The target was a Barstar (barnase inhibitor) domain-containing protein from Streptosporangiales.

Target sequence: MMSAPRSLPSWLTVTTGRVVDGRACRTRAAFFDEVARALSFPGYFGRNWDALTDCLRDIGAVTLVVEHAEELLAGEPPEQLATLLTVLADAAHDGLTVTLCTGAEQEDTLRERVAAALS

Starting antibody Fv, with heavy (H:) and light (L:) chains each numbered sequentially: VH: QVQLVQSGAEVKKPGASVKVSCKASGYTFTSALMHWVRQAPGQGLEWMGYINAKNGITKYAQNFQDRVTMTRDTSISTAYMELSRLRSDDTAVYYCARQNLKTFTLVMDYWGQGTTVTVSS VL: DIVMSQSPSSLSASVGDRVTITCKSSQSLFQFILEQNLLAWYQQKPGKSPKLLIYWASNRQSGVPDRFSGSGSGTDFTLTISSLQPEDFATYYCQQSLKGFTFGQGTKLEIK

All structures and outcomes here were computed by a prediction model, not measured, and real binding may differ.

## Variant 1: L:G100

After G to S at position 100 in CDR-L3, the predicted interface was about as stable as before. Glycine and serine both only grazed target S119, so the added hydroxyl apparently found no useful partner. The starting design remained the parent.

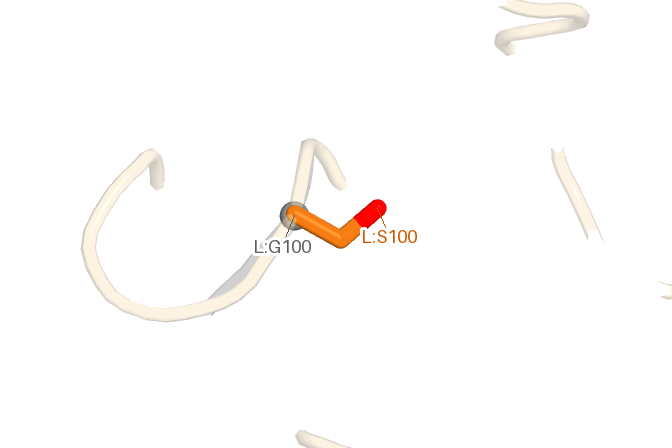
G to S at L:100, with the old residue gray and the new one orange; target residues, blue in close-ups, are too distant to appear here. In every panel, a dashed line is a polar contact in that particular model; the description keeps to bonds found in a majority of the models.

## Variant 2: L:F32

With F to R at position 32 in CDR-L1, engagement with the target was predicted to be preserved. L:F32 had rested against target T86, A89, D90 and H93, whereas arginine formed a salt bridge with D90. The charge pair may have made up for the lost packing. The mutation was not kept.

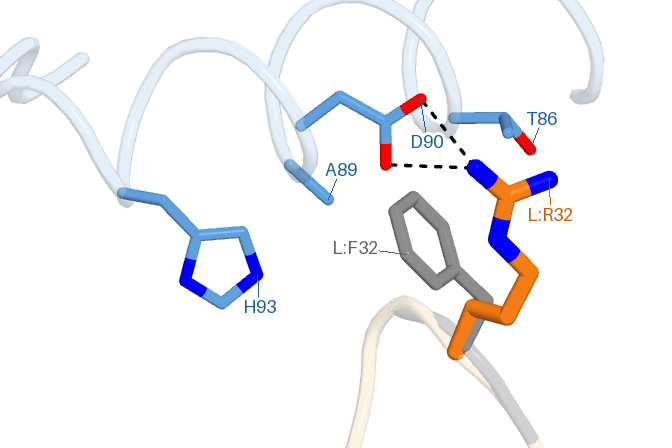
F to R at L:32, with target T86, A89, D90 and H93.

## Variant 3: H:N52

Once N to Y was made at position 52 in CDR-H2, the binder was expected to grip the target more tightly than the parent did. Asparagine had only brushed target E112, while the larger tyrosine packed against target A116.

Other contacts shifted too. H:S31 moved its hydrogen bond from target D108 to E112, H:K54 gained a salt bridge to E112, and H:Y50 settled against target S119. H:F104 lost its packing with target L118, and L:S97 lost its backbone hydrogen bond to S119. The benefit may have come from this wider rearrangement as much as from the ring's own contact. This variant became the parent.

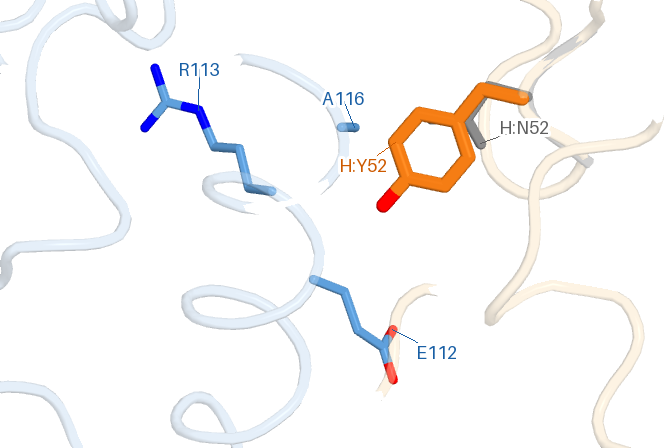
N to Y at H:52, with the old binder laid onto the new pose beside target E112, R113 and A116.

## Variant 4: H:L101

The modelled interface was less stable after L to Y at position 101 in CDR-H3. Leucine had lain against the target helix at E112, A115 and A116. Tyrosine instead contacted target D108, R111 and E112 and hydrogen-bonded to the D108 backbone.

H:S31 switched back from target E112 to D108, H:Y52 moved from target A116 to E112, H:Y50 lost target S119, and H:K102 gained a backbone hydrogen bond to target R111. The ring was probably too bulky for leucine's place by the two alanines, and the new bonds did not appear to compensate. The parent was retained.

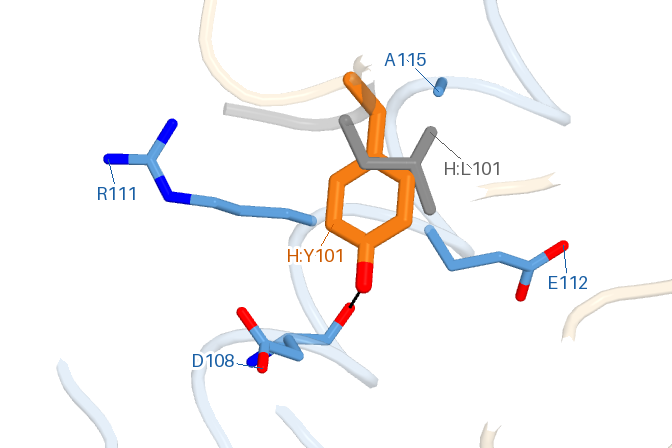
L to Y at H:101, with the old binder laid onto the new pose beside target D108, R111, E112 and A115.

## Variant 5: L:F101

When the binder took on F to S at position 101 in CDR-L3, its computed engagement held steady. Phenylalanine had leaned on target S119, and the small serine made no lasting target contact. That packing therefore seemed to contribute little. The parent kept its phenylalanine.

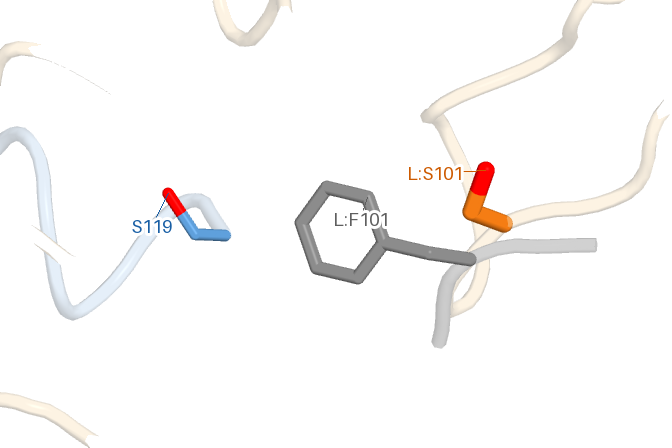
F to S at L:101, with target S119.

## Variant 6: H:L101

With L to K at position 101 in CDR-H3, the predicted grip was far looser than the parent's. The variant could not be placed reliably on the target, so its contacts were unknown. Leucine had covered target E112, A115 and A116. Burying a charge against the alanines plausibly cost more than any attraction to E112 could repay. The mutation was dropped.

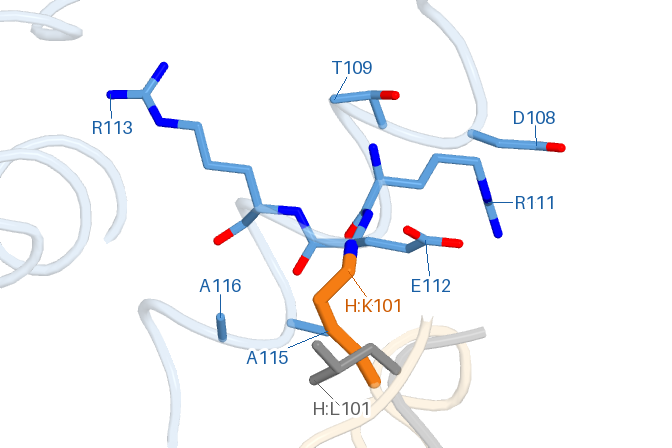
L to K at H:101, laid onto the parent's pose, with target residues including R111, E112, A115 and A116.

## Variant 7: L:I33

The interface was predicted to be more stable after I to V at position 33 in CDR-L1. Isoleucine had touched target L85, T86 and L118. Valine, one carbon smaller, kept both leucines and gave up T86. It may have fitted this hydrophobic patch with less crowding, though the contacts alone did not explain the gain. This variant became the parent.

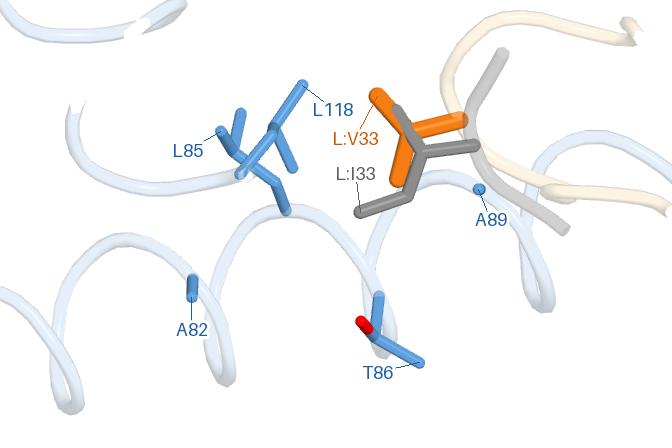
I to V at L:33, with target A82, L85, T86, A89 and L118.

## Variant 8: H:F104

Following F to L at position 104 in CDR-H3, engagement was expected to stay about level. The ring had spanned target R111, V114 and A115, while leucine reached only A115. Nonpolar contact with that alanine may have been sufficient. The parent was unchanged.

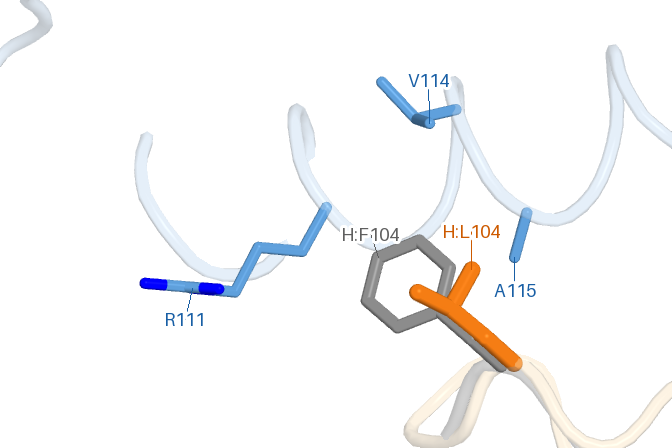
F to L at H:104, with target R111, V114 and A115.

## Variant 9: H:I57

Once I to L was made at position 57 in CDR-H2, the modelled binder held the target about as tightly as the parent did. Both isomers sat against target P78, which suggested that this hydrophobic contact was indifferent to where the side chain branched. The mutation was not carried forward.

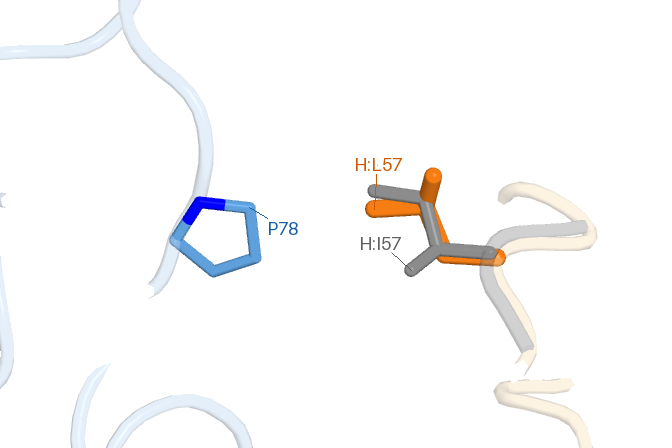
I to L at H:57, with target P78.

## Variant 10: H:L101

After L to R at position 101 in CDR-H3, the computed interface was far less stable. As with lysine, no dependable binding arrangement emerged. Arginine is long and positively charged, and it probably could not replace leucine's close nonpolar fit along target E112, A115 and A116. The parent kept H:L101.

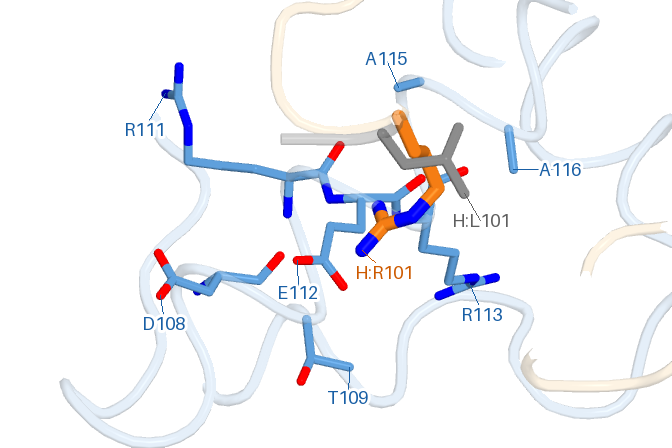
L to R at H:101, laid onto the parent's pose, with target residues including R111, E112, A115 and A116.

## Variant 11: H:Y52

With Y to H at position 52 in CDR-H2, predicted engagement was preserved. Tyrosine had packed against target A116, which histidine only skimmed. Close contact with A116 was thus unlikely to be the whole reason tyrosine outdid asparagine, and an aromatic ring of either kind may have suited the site. Tyrosine stayed in the parent.

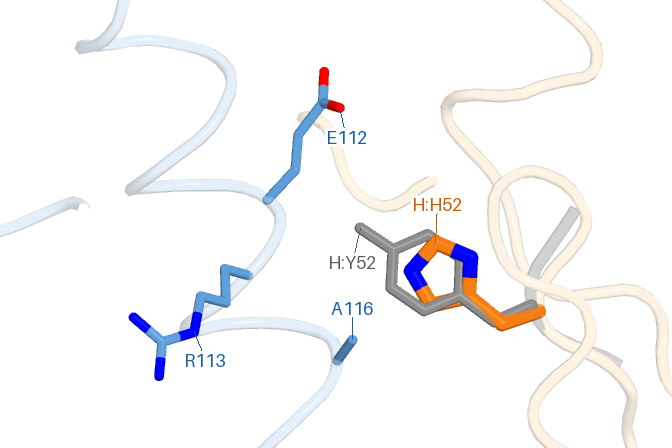
Y to H at H:52, with target E112, R113 and A116.

## Variant 12: L:F32

Once F to I was made at position 32 in CDR-L1, the binder was predicted to hold the target more tightly than the parent did. In this parent, unlike the starting design, L:F32 made only glancing contact with target A89. Isoleucine packed against target T86, A89, D90 and H93. Its compact, branched shape probably suited this helical surface better once the earlier mutations were in place. This variant became the parent.

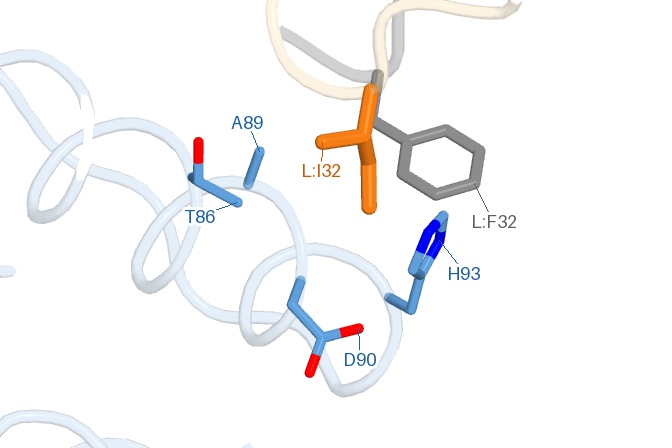
F to I at L:32, with target T86, A89, D90 and H93.

## Variant 13: H:K54

The modelled interface was about as stable after K to T at position 54 in CDR-H2. Lysine's salt bridge to target E112 disappeared, and the shorter threonine found no consistent partner. The bridge may have been dispensable because H:S31 and H:K102 also engaged E112 in the parent. The mutation was not adopted.

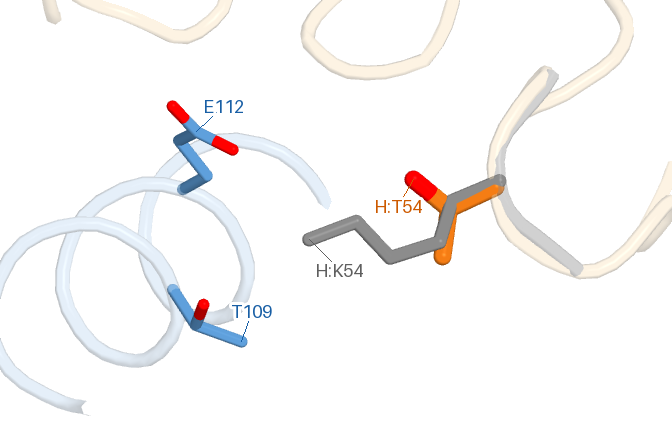
K to T at H:54, with target T109 and E112.

## Variant 14: H:F104

When the binder took on F to M at position 104 in CDR-H3, its expected engagement was much the same. Methionine covered target R111, V114 and A115 just as phenylalanine had. Together with the leucine variant, this suggested that a hydrophobic side chain here did not need to be aromatic. The parent was retained.

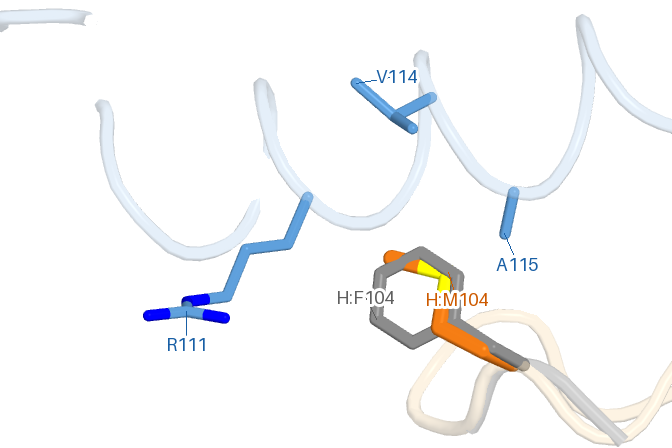
F to M at H:104, with target R111, V114 and A115.

## The resulting design

The best design combined N to Y at H:52, I to V at L:33 and F to I at L:32. It was predicted to bind far better than the starting design, and its interface was modelled with confidence.

Final sequence: VH: QVQLVQSGAEVKKPGASVKVSCKASGYTFTSALMHWVRQAPGQGLEWMGYIYAKNGITKYAQNFQDRVTMTRDTSISTAYMELSRLRSDDTAVYYCARQNLKTFTLVMDYWGQGTTVTVSS VL: DIVMSQSPSSLSASVGDRVTITCKSSQSLFQIVLEQNLLAWYQQKPGKSPKLLIYWASNRQSGVPDRFSGSGSGTDFTLTISSLQPEDFATYYCQQSLKGFTFGQGTKLEIK

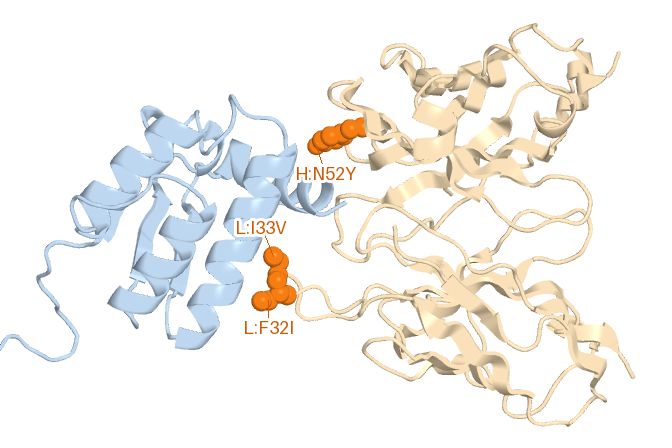
The whole final complex, with the target pale blue, the binder pale orange and the side chains that differ from the start as orange spheres.

## What the predictions favored

The predictions favored compact hydrophobic side chains against the target's helices. H:101, facing target E112, A115 and A116, was the most sensitive position tested, and leucine did best there. In CDR-L1, valine was preferred at L:33 against target L85 and L118, and isoleucine at L:32 against target T86, A89, D90 and H93. At H:52, near target A116, a ring was favored, with histidine doing about as well as tyrosine.

There was more freedom elsewhere. H:104 and H:57 accepted other hydrophobic residues, and either the H:K54 salt bridge or the L:F101 packing could be removed at little predicted cost. The final model also placed H:L106 and L:L34 against target L118, with polar contacts from H:S31 and H:K102 to target E112 and from H:Y50, H:K59 and H:Q99 to target S119, but these positions were never varied. The clearest things to avoid were a bulky tyrosine at H:101 and, above all, a positive charge there, despite the nearby acidic E112 on the target.